Mutating a minibinder against a DUF2218 domain-containing protein

The target was a DUF2218 domain-containing protein from Actinomycetes, and the sequence used may represent one domain of it.

Target sequence: MIESVATVTTDRPERYLKQLVSHLGREVDAEQSEDGHSGALIFSSGNCALSAEPGMLRLTARAQDDERLAAVETVVARHLVRFGEKDALVVVWSAAMEV

The binder was a helical minibinder of 91 residues, with this starting sequence: SLEELEEEYEEEGREGVELLQEPADKLELRMLERPSNGIATPIEKLIKATEEALRDPVYRRFTYKVRSIKEQLEAVLERGKREIAEEEAQQ

The site on the target combined helices with neighboring strands and loops. It offered nonpolar side chains (Leu24, Val28, Phe43, Ala71, Val72, Val75), acidic ones (Glu27, Asp29, Glu67) and basic ones (Arg68, Arg78, Arg82), along with Thr74, His79 and the loop residues Ser44 and Ser45. The starting binder met it with helices 1 and 3.

All structures and binding effects described here were predicted by computer, and none was measured at the bench. Each variant was made from, and compared with, the best design so far, called the parent. Mutations always refer to the binder.

Variant 1. Upon L29N, the complex was predicted to form far less readily. In the parent, Leu29 of helix 1 rested against target Glu27; with asparagine there, the binder could not be placed reliably. Asparagine is close to leucine in size but polar, which suggested that the position needed a hydrocarbon surface. The starting design remained the parent.

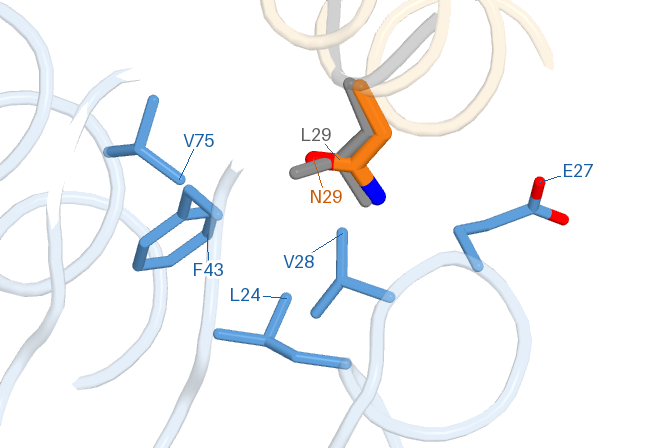
L29N laid onto the parent's pose, with the old side chain gray, the new one orange, and target Leu24, Glu27, Val28, Phe43 and Val75 blue. Only one of the repeated predictions is pictured each time, with dashes for its possible hydrogen bonds; the text goes by what most predictions agree on, which may be fewer bonds.

Variant 2. Given L29N+Q72D, expected binding was greatly diminished. Besides the Leu29 contact, the parent had Gln72 of helix 3 lying against target Arg78. An aspartate might in principle pair with that arginine, but no dependable complex emerged. L29N had been enough for such a loss alone, so the effect of Q72D stayed unknown.

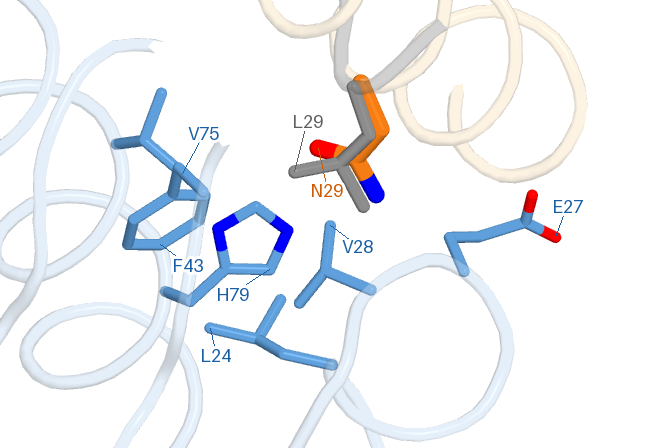
L29N overlaid on the parent's pose, near target Leu24, Glu27, Val28 and His79.

Variant 3. When R79Y was modeled, the stability of the complex was essentially unaffected. Arg79 of helix 3 had formed a salt bridge and a backbone hydrogen bond with target Glu67 while touching target Ala71. Tyrosine instead packed against target Glu67, Arg68 and Ala71, and binder Glu83 gained a salt bridge to target Arg68. These gains may have roughly offset the lost polar bonds. The mutation was not kept.

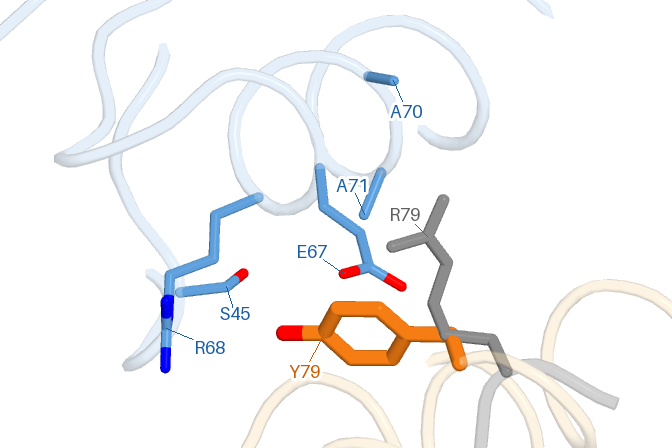
R79Y beside target Ser45, Glu67, Arg68 and Ala71.

Variant 4. Upon L29G+Q72R, the modeled complex formed much less readily, and its geometry was uncertain. Glycine removed the side chain that had met target Glu27, and it also tends to loosen helices. Arginine put a positive charge where binder Gln72 had touched target Arg78. Either could have been responsible, and both were dropped.

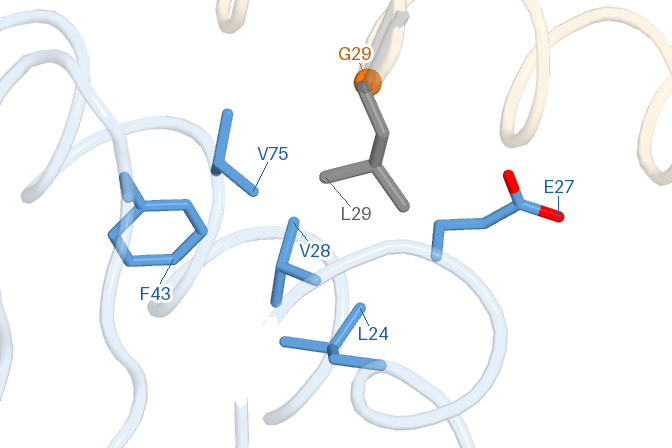
L29G superimposed on the parent's pose, with target Leu24, Glu27, Val28 and Phe43.

Variant 5. Given E33Q, predicted binding was about the same. Glu33 of helix 1 had touched target Val28 and Phe43 and hydrogen-bonded with target Ser44. Glutamine retained the Val28 contact and the bond from its own backbone to Ser44, but lost Phe43 and the bond to the serine's backbone. Binder Leu29 and Leu32 picked up contacts nearby. The negative charge appeared dispensable, and the parent stayed unchanged.

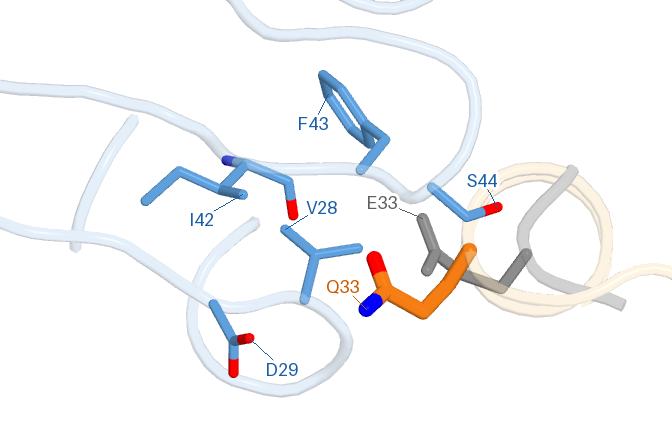
E33Q with target Val28, Asp29, Phe43 and Ser44.

Variant 6. When L32A+K65R was modeled, the complex was destabilized and had no well-defined arrangement. Binder Leu32 had leaned on target Phe43, and Lys65 of helix 3 had paired with target Glu85. Alanine gives up most of leucine's nonpolar surface, whereas arginine preserves lysine's charge. That made L32A the likelier cause on chemical grounds, though neither was tested alone. Both were discarded.

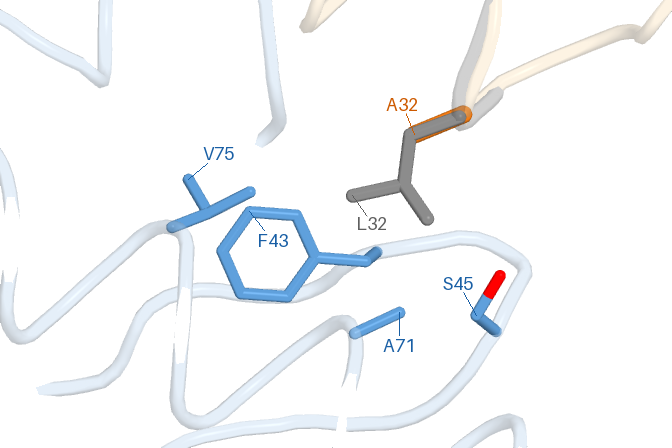
L32A placed on the parent's pose, near target Phe43, Ser45, Ala71 and Val75.

Variant 7. Upon K26Y, the complex was computed to form far less readily. Lys26 of helix 1 had lain against target Glu27, and the tyrosine variant gave no trustworthy placement. A flexible, positive side chain probably suited that acidic neighbor better than a bulky neutral ring, even without a salt bridge. Lysine was retained.

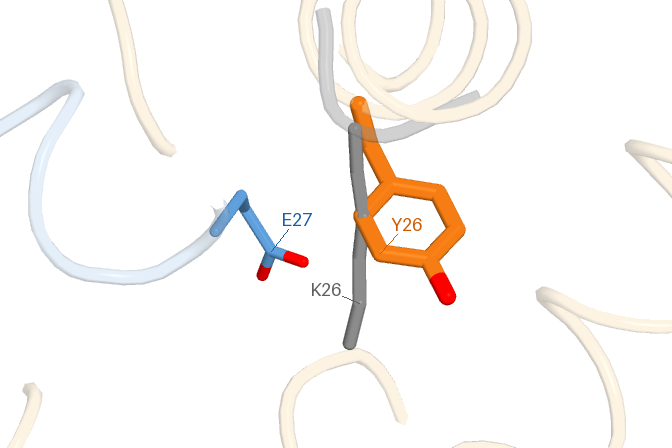
K26Y next to target Glu27.

Variant 8. Given E33K, expected binding improved. Like glutamine, lysine kept the contact with target Val28 and the backbone bond to target Ser44 while giving up target Phe43. Elsewhere, binder Leu32 gained a backbone-to-backbone hydrogen bond with target Ser44, binder Leu29 reached target Val28, and binder Gln21 hydrogen-bonded to target Arg82. Since neutral glutamine had made little difference, the benefit plausibly came from a positive charge near target Glu27 and Asp29, although no salt bridge appeared. This variant became the parent.

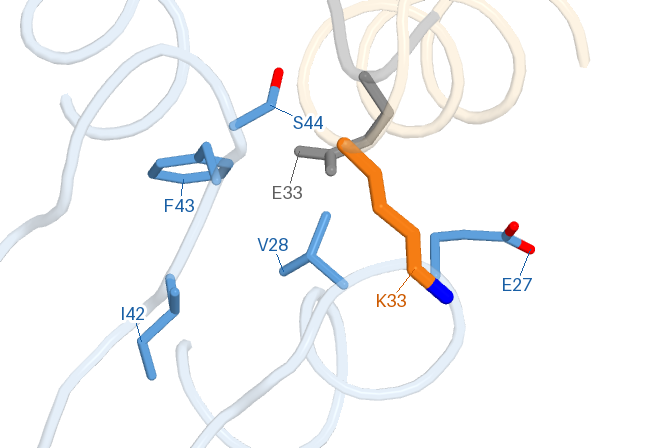
E33K among target Glu27, Val28, Phe43 and Ser44.

Variant 9. When L32M+A75E was modeled, the complex was strongly stabilized. In the parent, Leu32 touched target Phe43 and Val75. Methionine held these contacts and the backbone bonds to target Ser44, and extended to target Ala71 and Val72, apparently fitting the nonpolar patch more fully with its longer, unbranched chain. On helix 3, Ala75 had made no lasting contact, whereas Glu75 formed a salt bridge with target Arg78. Binder Lys33 also paired with target Asp29 but lost its bond to Ser44. The credit could not be divided between the mutations, and both entered the parent.

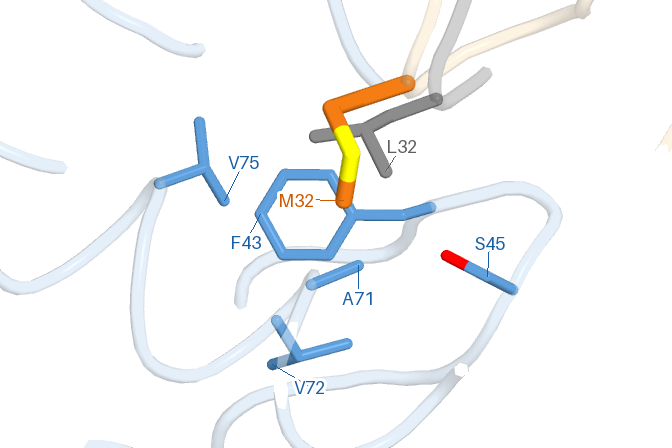
L32M with target Phe43, Ala71, Val72 and Val75.

Variant 10. Upon R79Y in this new parent, the complex was predicted to form much less readily. Binder Arg79 had by now been touching only target Ala71, yet its replacement left no credible binding mode. The contacts did not explain why a mutation tolerated in variant 3 was so costly here. The parent was kept.

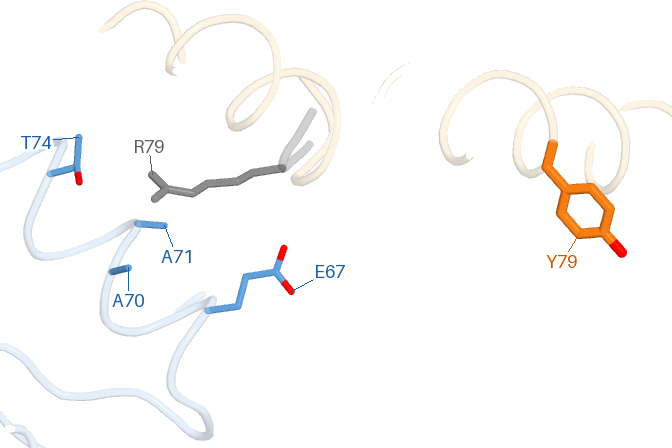
R79Y laid over the parent's pose, near target Glu67, Ala70, Ala71 and Thr74.

Variant 11. Given R79Y+Q90R, computed binding improved. Binder Tyr79 preserved the contact with target Ala71 and both touched and hydrogen-bonded to target Ser45, as a ring tipped with a hydroxyl can. Binder Glu83 gained a salt bridge to target Arg68. Position 90, near the binder's C-terminus, had no persistent target contact as either glutamine or arginine. Q90R was nevertheless the only difference from variant 10, an effect the contacts left unexplained. The pair was carried forward together.

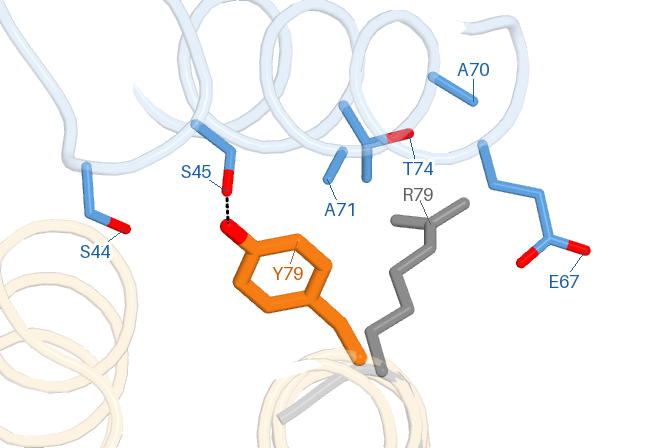
R79Y alongside target Ser44, Ser45, Glu67 and Ala71.

Variant 12. When M32L+E75Q was modeled, the complex was destabilized. Binder Leu32 maintained the backbone bonds to target Ser44 and the contact with Val75, but lost target Phe43, Ala71 and Val72. Binder Gln75 made a hydrogen bond to target Arg78 in place of the salt bridge, and binder Tyr79 and Glu83 lost their bonds to target Ser45. This agreed with variant 9, again without separating the two positions. Neither mutation was kept.

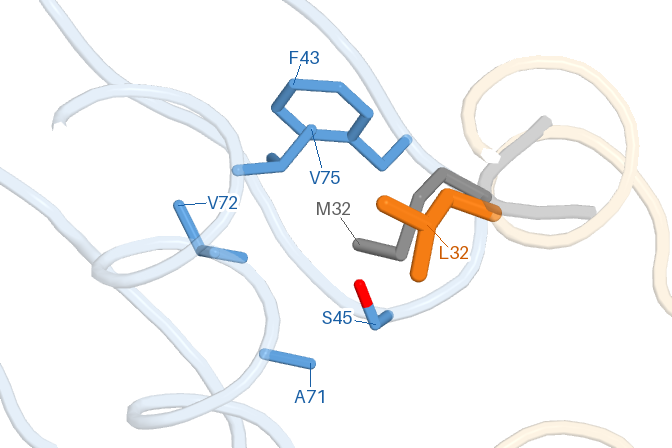
M32L facing target Phe43, Ala71, Val72 and Val75.

Variant 13. Upon K33E+Y79R, the predicted complex formed less readily. Binder Glu33 recovered contacts with target Phe43 and Ser44, but binder Met32 lost its backbone-to-backbone bond with that serine. Binder Arg79 touched only target Ala71, and the bonds to target Ser45 disappeared. Binder Glu83 lost its salt bridge to target Arg68 and, with binder Glu86, sat close to target Glu67, where repulsion was likely. Extra contacts at position 33 evidently did not compensate, and the parent stood.

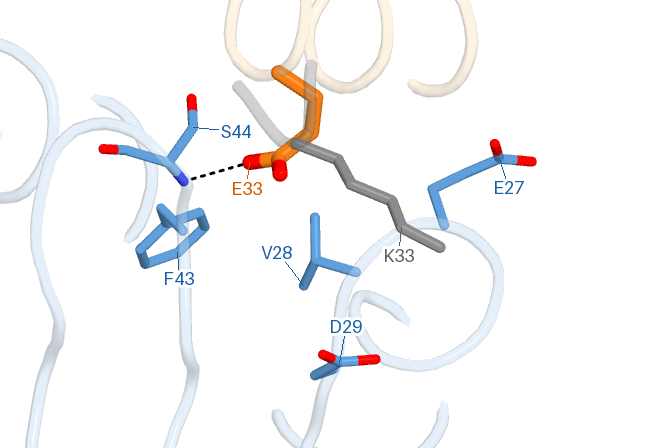
K33E near target Glu27, Val28, Asp29, Phe43 and Ser44.

Variant 14. Given D25A+L29Y, expected binding fell sharply, and no reliable complex was obtained. Asp25 of helix 1 had touched target His79 and formed a salt bridge with target Arg82, which alanine cannot do. Binder Leu29 had nestled among target Leu24, Glu27 and Val28, where tyrosine may have been too large. Both were rejected, their separate costs unknown.

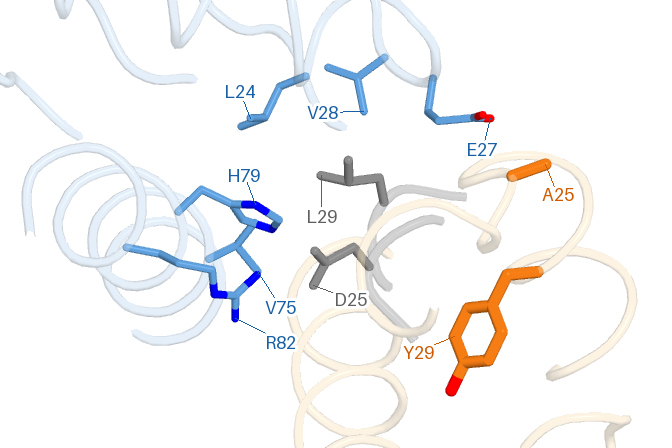
D25A+L29Y overlaid on the parent's pose, with target Leu24, Glu27, Val28, His79 and Arg82.

Variant 15. When L29V was modeled, the complex was severely destabilized, leaving the binder's position unresolved. Valine is nonpolar but shorter than leucine, and its branching next to the backbone is less favorable in a helix. Hydrophobicity alone therefore seemed insufficient: meeting target Leu24, Glu27 and Val28 probably took leucine's reach and shape. Leucine stayed.

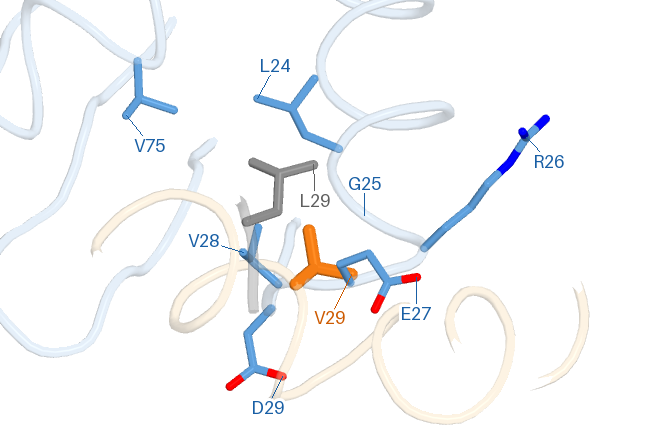
L29V superimposed on the parent's pose, among target Leu24, Glu27, Val28 and Val75.

Variant 16. Upon I39T+E83M, the complex was computed to form far less readily, with no convincing docked structure. Binder Glu83 had bonded to target Ser45 and paired with target Arg68, polar roles that methionine is ill suited to fill. Ile39 of helix 2 had no stable contact with the target, but threonine there might have disturbed the binder's own fold. Neither was carried forward.

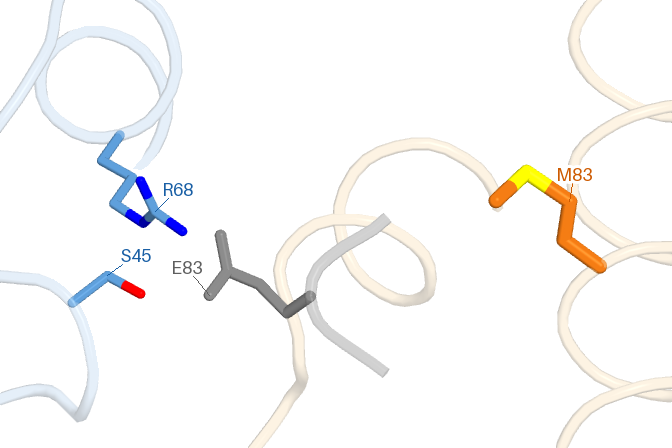
E83M placed on the parent's pose, beside target Ser45 and Arg68.

Variant 17. Given Q21E+E86W, predicted binding was greatly diminished, and the new contacts could not be assigned. Gln21 of helix 1 had rested on target Arg82, and Glu86 of helix 3 had formed a salt bridge with target Arg68. Glutamate looked compatible with Arg82, so exchanging that salt bridge for a bulky tryptophan was the more plausible cause, though it was not isolated. The parent was unchanged.

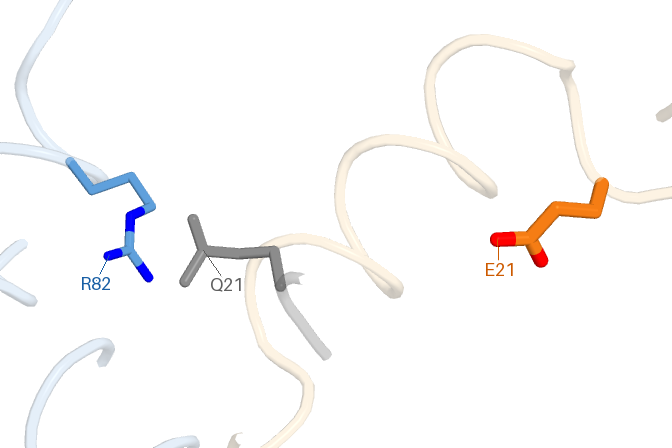
Q21E laid onto the parent's pose, next to target Arg82.

Variant 18. When L29Y+M32T was modeled, the complex was heavily destabilized and lacked a dependable geometry. Binder Leu29 had covered target Leu24, Glu27 and Val28, while binder Met32 had spanned target Phe43, Ala71, Val72 and Val75. Tyrosine may have crowded the first patch, and the short, polar threonine may have left the second unfilled. Both were dropped.

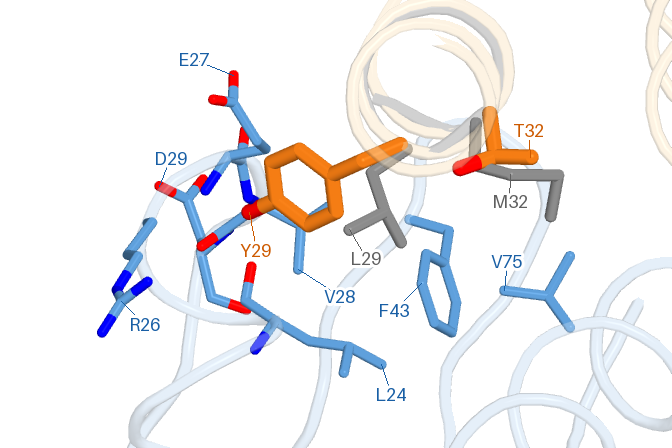
L29Y+M32T overlaid on the parent's pose, with target Leu24, Glu27, Val28, Phe43 and Val75.

The best design overall was variant 11, which carried L32M+E33K+A75E+R79Y+Q90R. Its predicted binding was far better than that of the starting design, and its interface was modeled with confidence.

Final sequence: SLEELEEEYEEEGREGVELLQEPADKLELRMMKRPSNGIATPIEKLIKATEEALRDPVYRRFTYKVRSIKEQLEEVLEYGKREIAEEEARQ

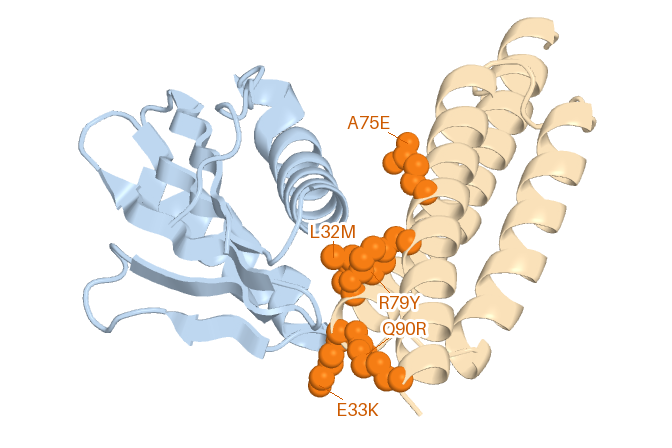
The whole final complex, with the target pale blue, the binder pale orange and the side chains that differ from the start shown as orange spheres.

For this target, the predictions favored a nonpolar center on binder helix 1. Position 29 called for leucine against target Leu24, Glu27 and Val28. Position 32 did best with methionine across target Phe43, Ala71, Val72 and Val75, its backbone bonded to target Ser44, although this benefit was seen only together with binder Glu75.

Around that center, the predictions favored complementary charges. Binder Asp25 paired with target Arg82, binder Glu28 and Glu75 with target Arg78, and binder Glu83 and Glu86 with target Arg68. Positive side chains at binder positions 26, 30 and 33 suited the region around target Glu27, and binder Arg82 met target Glu67. Of these charged positions, only 26 and 33 were tested singly. Binder Tyr79 against target Ser45 and Ala71 was favored only in company with binder Arg90.

The predictions argued against replacing Leu29, even with valine, and against tyrosine at position 26. On the weaker evidence of paired mutations, they also disfavored short side chains at position 32 and the loss of the binder's acidic residues facing the target's arginines.